A helical minibinder against an RlpA-like barrel protein

The starting design was a 76-residue minibinder that laid its first helix across the strands and loops of an RlpA-like double-psi beta-barrel domain protein from Mucorales. The structures and binding effects described here are model predictions, and experiments might show otherwise.

Target sequence: MRKRGGKSSGSTSGSFSGTGTWFIPSTEGGSEGACGGNNKDNAPIVAMNKEQYGDTSSKSQWCGKKLKITSGGKSTTATVTDACPECKKGDLDLTTAVFKKLGDLDKGVLDITWEVAGDD

Starting binder sequence: MTREERRKAIRKARAEYLRMLRRRQKIIPYEFKKALEEAGFSPLEIMILVMILKMILKEIERRKIREFDEAMAELQ

Backbone model:
């Protein structure tokens, strides 16, 4: 459960940084997301790194949250529906629909920052 | 375990393996490029070396998936 006052400890107020990669659920795994849904290739969704997601065989407190993701001055939002077991804290694995809003797919990887999108 | 349960487990394992391989195909060249930049290689040298690495990684992925499929066929 995410707290409304997400700045209860300044530097951990829900803002994170790491690397963003992309994946295609139908061909690269992830059609049946860790959050229990069916992930479409062109949906604006994100797989959360294992360190923040927790037990990847279970539904996480992160499931269903919308993240605002920023790279190179561009921003977009995406919904957490999956986990990325090899990703480290701060990293996200994005569908191509999300990644393309931030940079060219040919880059493969972007430096990102992200936070929970919302009124806090 | 039933034949259908075994096939489902193999498909799941294959999908997870492919996702791992394909994620590494993006990360490894990215980290390699950064290391070359820190070592002072020219932009042209970096472009060529990263291109060659990506071609090699693609071939490795193709081989690993084929080997996985052949191994799984022997278990079925």
């Amino acid at each position: 459960m995410r707290k409304r006052g997400g700045k209860s400890s300044g530097s951990t107020s829900g803002s994170f940084s790491g690397t963003g990669t992309w994946f295609i659920p139908s061909t690269e795994g992830g059609s049946e997301g860790a959050c229990g849904g069916n992930n479409k290739d062109n949906a604006p969704i994100v797989a959360m790194n294992k360190e923040q997601y927790g037990d990847t065989s279970s539904k996480s407190q992160w499931c269903g949250k919308k993240l605002k993701i920023t790279s190179g001055g561009k921003s977009t939002t995406a919904t957490v529906t999956d986990a990325c077991p090899e990703c480290k804290k701060g990293d996200l694995d994005l569908t191509t629909a999300v990644f393309k809003k931030l940079g060219d797919l040919d880059k493969g990887v972007l430096d990102i920052t992200w936070e929970v999108a919302g009124d806090d | 375990m039933t034949r259908e349960e075994r096939r489902k487990a193999i498909r799941k394992a294959r999908a997870e393996y492919l996702r791992m391989l394909r994620r590494r195909q993006k990360i490894i060249p990215y980290e390699f490029k950064k290391a070359l930049e820190e070592a002072g290689f020219s932009p042209l040298e970096i472009m060529i070396l990263v291109m060659i690495l990506k071609m090699i990684l693609k071939e490795i992925e193709r081989r690993k998936i084929r080997e996985f499929d052949e191994a799984m066929a022997e278990l079925q």

Binder arginines met an acidic surface. R19 formed salt bridges with target D82 and D93 and lay against target F23, while R22 paired with target E28. R23 paired with target D91, hydrogen-bonded to target T21 and touched target C87. R24 paired with target E86, on which M20 also rested. Farther along, K26 lay against target W22 and G108, I27 met target T21, and Y30 reached target V109 and D111. Each variant was compared with the incumbent, the best design up to that point, and all substitutions were in the binder.

The first variant was Y30H+R66Q. Y30 had rested on target V109 and hydrogen-bonded to target D111, whereas R66, in the second helix, had no lasting target contact. As modeled, the pair appeared to leave binding unaffected, and it was not kept. H30 still touched target V109 but lacked the hydrogen bond, suggesting that this bond contributed little. Q66 stayed off the interface.

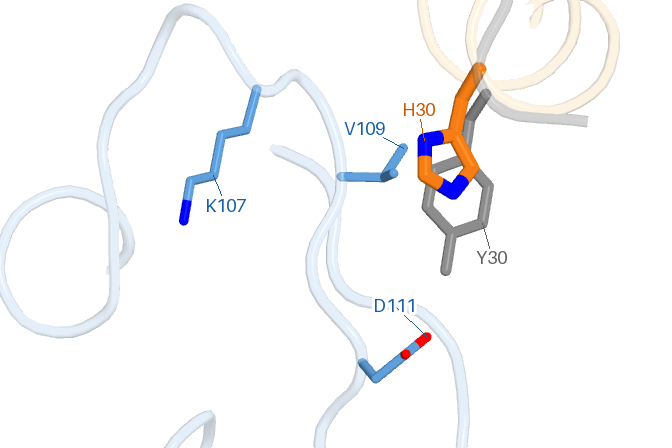
Y30H beside target K107, V109 and D111, with the old side chain in gray, the new one in orange and target residues in blue. Each close-up shows one of several predicted models, with close polar atoms joined by dashes; the description keeps to bonds found in a majority of the models.

L18I+K26I replaced a leucine that grazed target T27 and E28 and the lysine lying against target W22 and G108. Predicted binding worsened. The variant could not be placed with confidence, so its contacts were unknown. Isoleucine branches close to the backbone and may have lacked the reach of lysine, but neither substitution could be blamed alone.

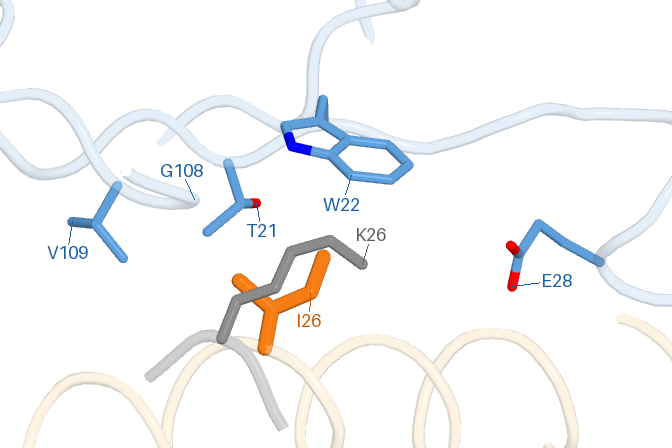
K26I with target T21, W22, E28, G108 and V109.

E16M changed a first-helix glutamate that had no stable partner on the target. It amounted to a neutral substitution for predicted binding, and the starting design remained the incumbent. M16 only brushed target P85, probably burying too little surface to matter.

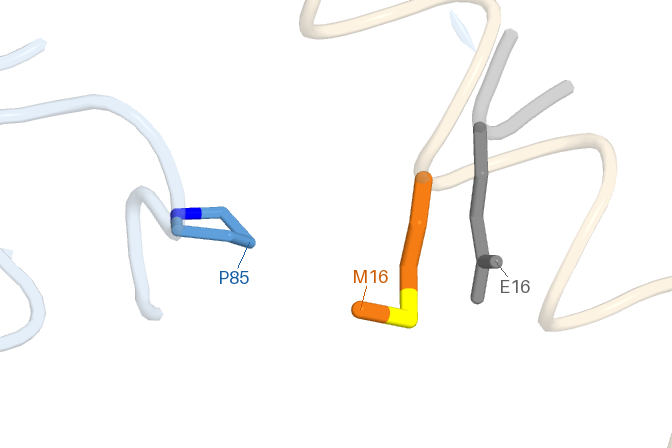
E16M near target P85.

Y30H was then tried alone, again removing the tyrosine that met target V109 and D111. According to the model, it likely had no effect on binding, and it was set aside. Histidine preserved the contact with target V109 without bonding to target D111. In this design, a ring against the valine seemed sufficient.

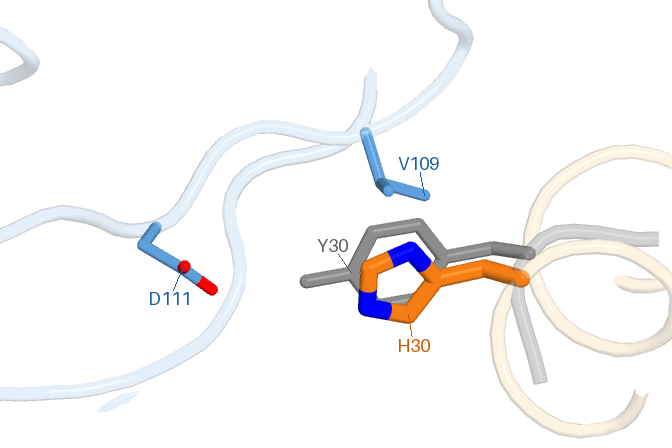
Y30H with target V109 and D111.

R22N+R23A removed the arginine paired with target E28 and its neighbor, which engaged target T21, C87 and D91. The variant was expected to bind less tightly than the incumbent. No reliable pose emerged. Alanine can offer neither the charge nor the reach of R23, a plausible cause, although this variant did not separate the two substitutions.

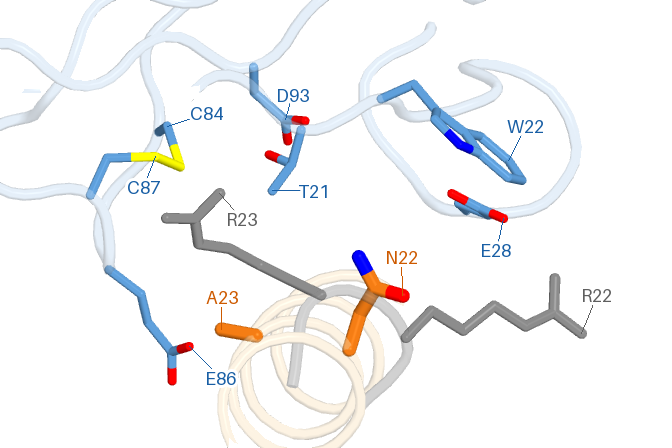
R22N+R23A laid onto the earlier design's pose, with target T21, W22, E28, C84, E86, C87 and D93.

R23T+K26Q exchanged the arginine paired with target D91 and the lysine against target W22 and G108 for shorter, uncharged residues. In the model, the combination appeared to impair binding, and the starting design stayed in place. Again the pose was uncertain. Every variant that had altered R23 or K26 had now fared this way, suggesting that these long, basic side chains helped to seat the helix.

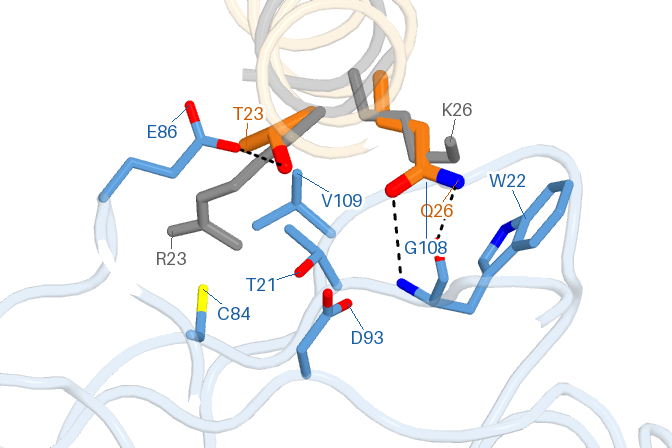
R23T+K26Q with target T21, W22, C84, E86, D93, G108 and V109.

L18D+R22N altered the leucine that skimmed target T27 and E28 and the arginine that formed a salt bridge with target E28. Predicted binding improved, and the variant became the incumbent. D18 lightly touched target E28 and G29, N22 rested on target E28 without a salt bridge, and binder A15 now met target G29. Smaller side chains may have let the helix settle against this loop, although the credit could not be divided. The result also pointed to R23A as the likelier liability in R22N+R23A.

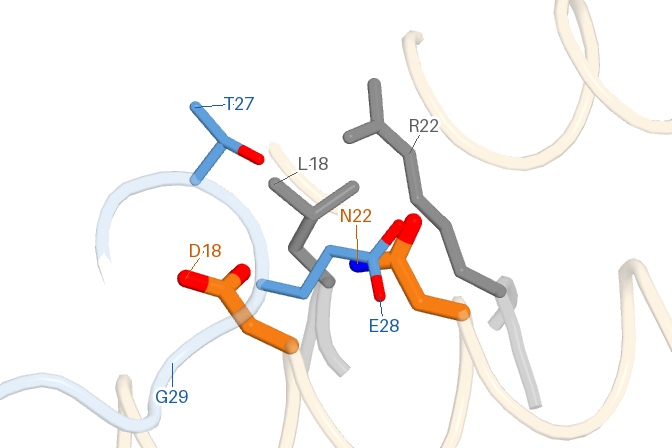
L18D+R22N beside target T27, E28 and G29.

A15G+I46T removed the methyl group that lay on target G29 and changed a second-helix isoleucine with no persistent target contact. The pair counted as an upgrade to predicted binding and was carried forward. G15 only grazed target E28 and G29, but N22 gained a hydrogen bond to target E28, R19 came against that same glutamate, and I27 reached target V109. A salt bridge that K26 had made with target E28 in the previous incumbent disappeared. Glycine usually costs helix stability, yet here it may have made room for the loop. A contribution from T46, still off the interface, could not be excluded.

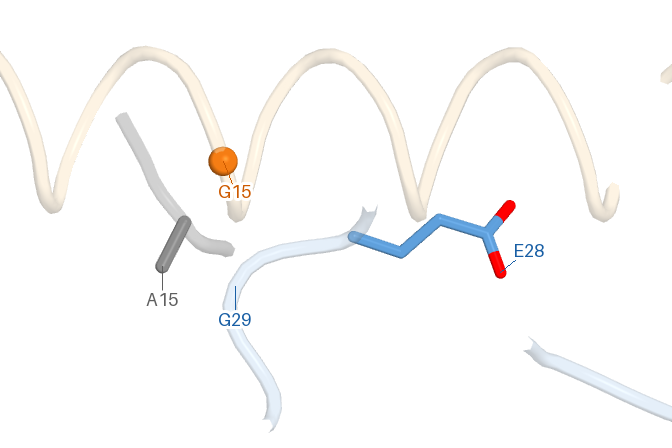
A15G facing target E28 and G29.

N22R+Y30H replaced the asparagine now hydrogen-bonded to target E28 and the tyrosine at target V109 and D111. By the model's account, the pair likely diminished binding, and it was dropped. R22 regained its salt bridge with target E28, while H30 kept only the contact with target V109. Because Y30H had been neutral earlier, suspicion fell on the arginine, whose bulk may have suited this incumbent poorly.

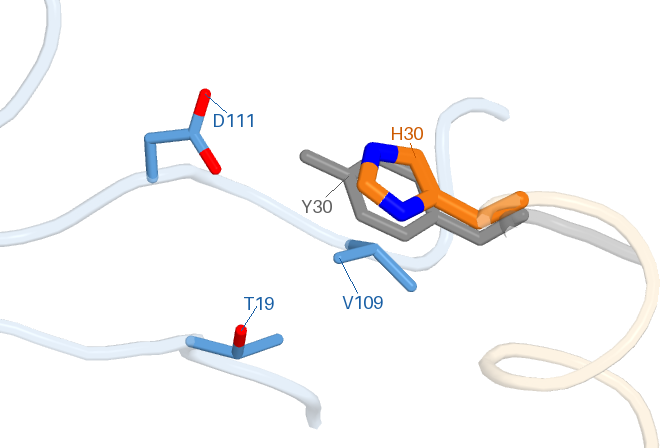
Y30H with target T19, V109 and D111.

N22R+I65M changed the same asparagine at target E28, together with a second-helix residue outside the interface. This variant was predicted to bind far less tightly than the incumbent. R22 touched target E28 without forming a salt bridge, M65 found no partner, and K26 lost a hydrogen bond that it had made to the backbone of target W22. The arginine may have disturbed the seating of the next helical turn, though an indirect effect of M65 remained possible.

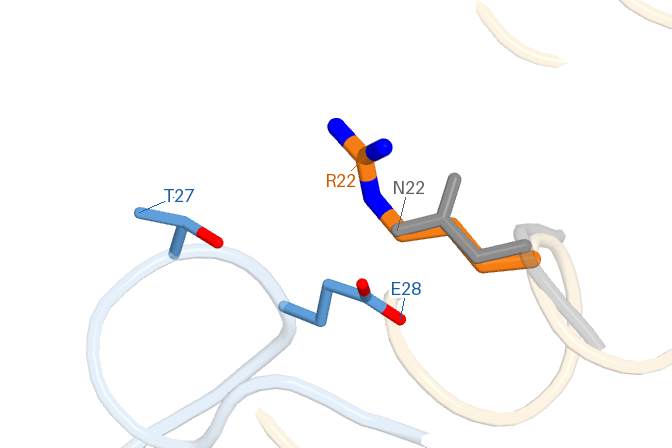
N22R beside target T27 and E28.

N22H+Y30F put a ring in place of the amide bonded to target E28 and removed the hydroxyl bonded to target D111. When modeled, these substitutions appeared to impair binding severely. H22 and F30 still lay against target E28 and V109, respectively, but neither made a hydrogen bond. Since the bond to target D111 had earlier seemed dispensable, position 22 was the likelier cause, although phenylalanine was not tested alone.

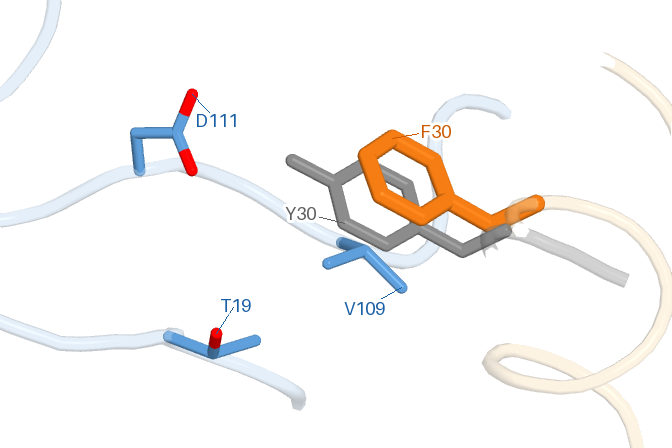
Y30F with target T19, V109 and D111.

N22R+K26R replaced the asparagine at target E28 and the lysine that touched target W22 and G108 and bonded to the tryptophan's backbone. Computed binding worsened, so the incumbent stood. R26 reproduced the lysine's contacts, and R22 formed a salt bridge with target E28. With position 26 apparently little disturbed, the result again suggested that this incumbent preferred a short amide at position 22.

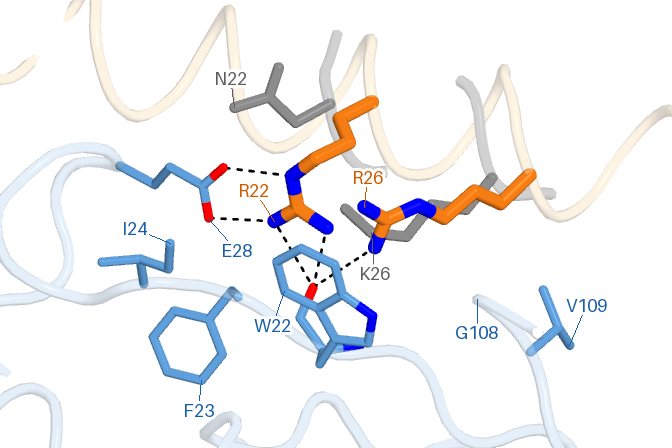
N22R+K26R with target W22, F23, I24, E28, G108 and V109.

G15T placed a branched side chain where glycine had just skimmed target E28 and G29. It represented a large downgrade to predicted binding and was discarded. T15 and R19 both pressed on target G29, while K26 lost its hydrogen bond to the backbone of target W22. Threonine probably acted as a wedge, adding contact locally while shifting the helix elsewhere. This single substitution supported the idea that position 15 needed to be small.

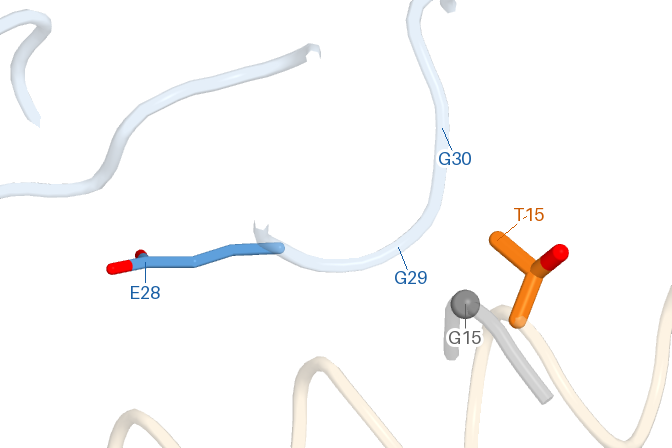
G15T facing target E28, G29 and G30.

E16M was tried again on the current incumbent, where the glutamate still had no steady partner. The model indicated that it likely enhanced binding, and the variant became the incumbent. M16 settled on target G29, and binder K12 joined the interface, lying against that glycine and hydrogen-bonding to the backbone of target G29 and E32. Glycine leaves its backbone accessible, which can suit a flexible, nonpolar neighbor. As E16M had been neutral in the starting design, the intervening substitutions had presumably brought the loop within reach.

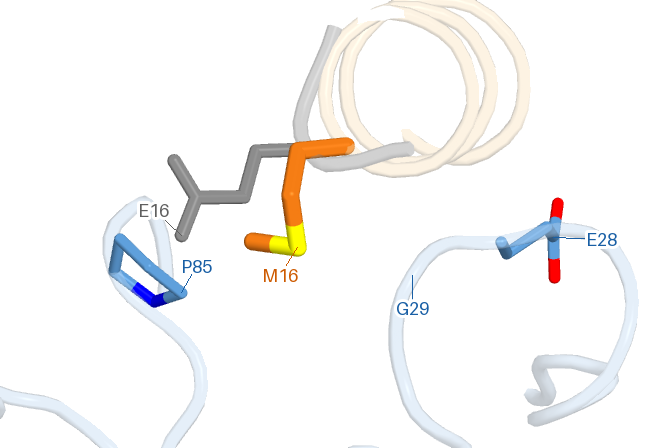
E16M with target E28, G29 and P85.

D18L+N22R restored two starting residues, replacing the aspartate that brushed target T27 and E28 and the asparagine bonded to target E28. The variant was expected to bind about as well as the incumbent and was not adopted. L18 lay against target E28, and R22 formed a salt bridge with it. Arginine was therefore not always a liability here. The neighboring leucine, or the added hold of K12 and M16, may have accommodated it.

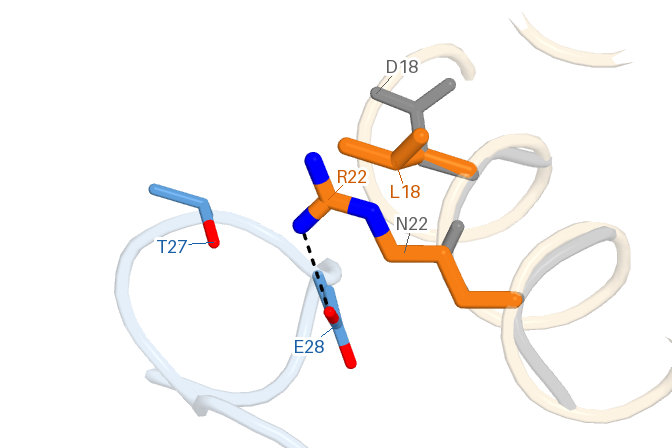
D18L+N22R beside target T27 and E28.

A9L enlarged an alanine early in the first helix that made no lasting contact with the target. As modeled, it appeared to impair binding greatly, and it was rejected. L9 made no steady contact either, but the binder adopted a different pose. The contacts did not explain why.

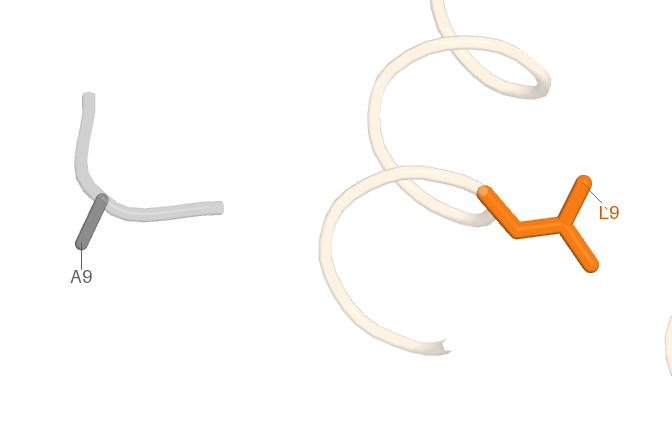
A9L, with the old binder laid onto the new pose and no target residue near enough to be drawn.

D18L+E59R replaced the aspartate at the edge of target T27 and E28 and a second-helix glutamate outside the interface. Predicted binding held, and the incumbent was retained. L18 rested on target E28, while R59 found no partner. Position 18 seemed to accept either a small acidic residue or a larger nonpolar one.

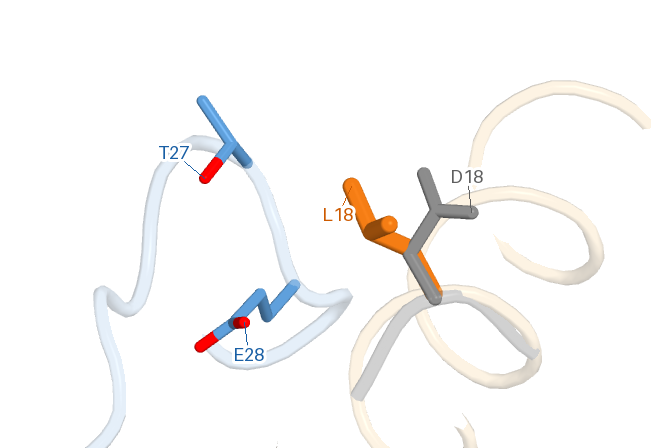
D18L beside target T27 and E28.

The best design overall carried A15G+E16M+L18D+R22N+I46T. It was predicted to bind far better than the starting design, and its interface was modeled with confidence.

Final binder sequence: MTREERRKAIRKARGMYDRMLNRRQKIIPYEFKKALEEAGFSPLETMILVMILKMILKEIERRKIREFDEAMAELQ

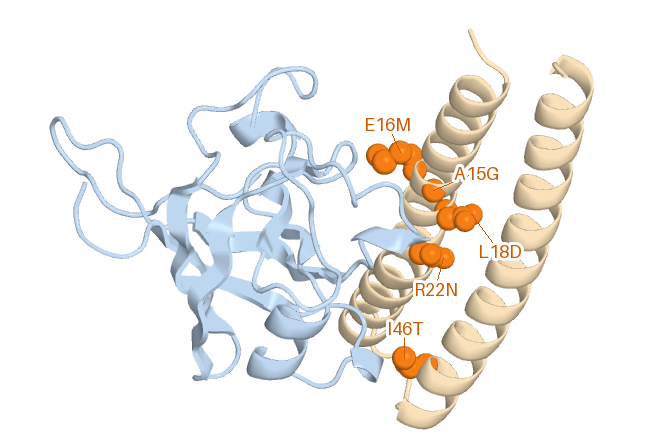
The whole final complex, with the target in pale blue, the binder in pale orange and side chains that differ from the start as orange spheres.

Against this target, the predictions favored a helix presenting long, basic side chains to the acidic surface: R19 to target D82 and D93, R23 to target D91, and R24 to target E86, with M20 alongside. K26 bonded to the backbone of target W22, while I27 and a ring at position 30 covered target V109. At the target loop from E28 to E32, they favored glycine at binder position 15 and methionine at 16, with K12 reaching the loop backbone. Asparagine was the most dependable choice at 22, although arginine matched it once L18 and M16 were both present, and position 18 took aspartate or leucine. The changes to avoid were a branched residue at 15, leucine at 9 and, on the evidence of paired substitutions only, shorter uncharged residues at 23 and 26 or histidine at 22 with phenylalanine at 30.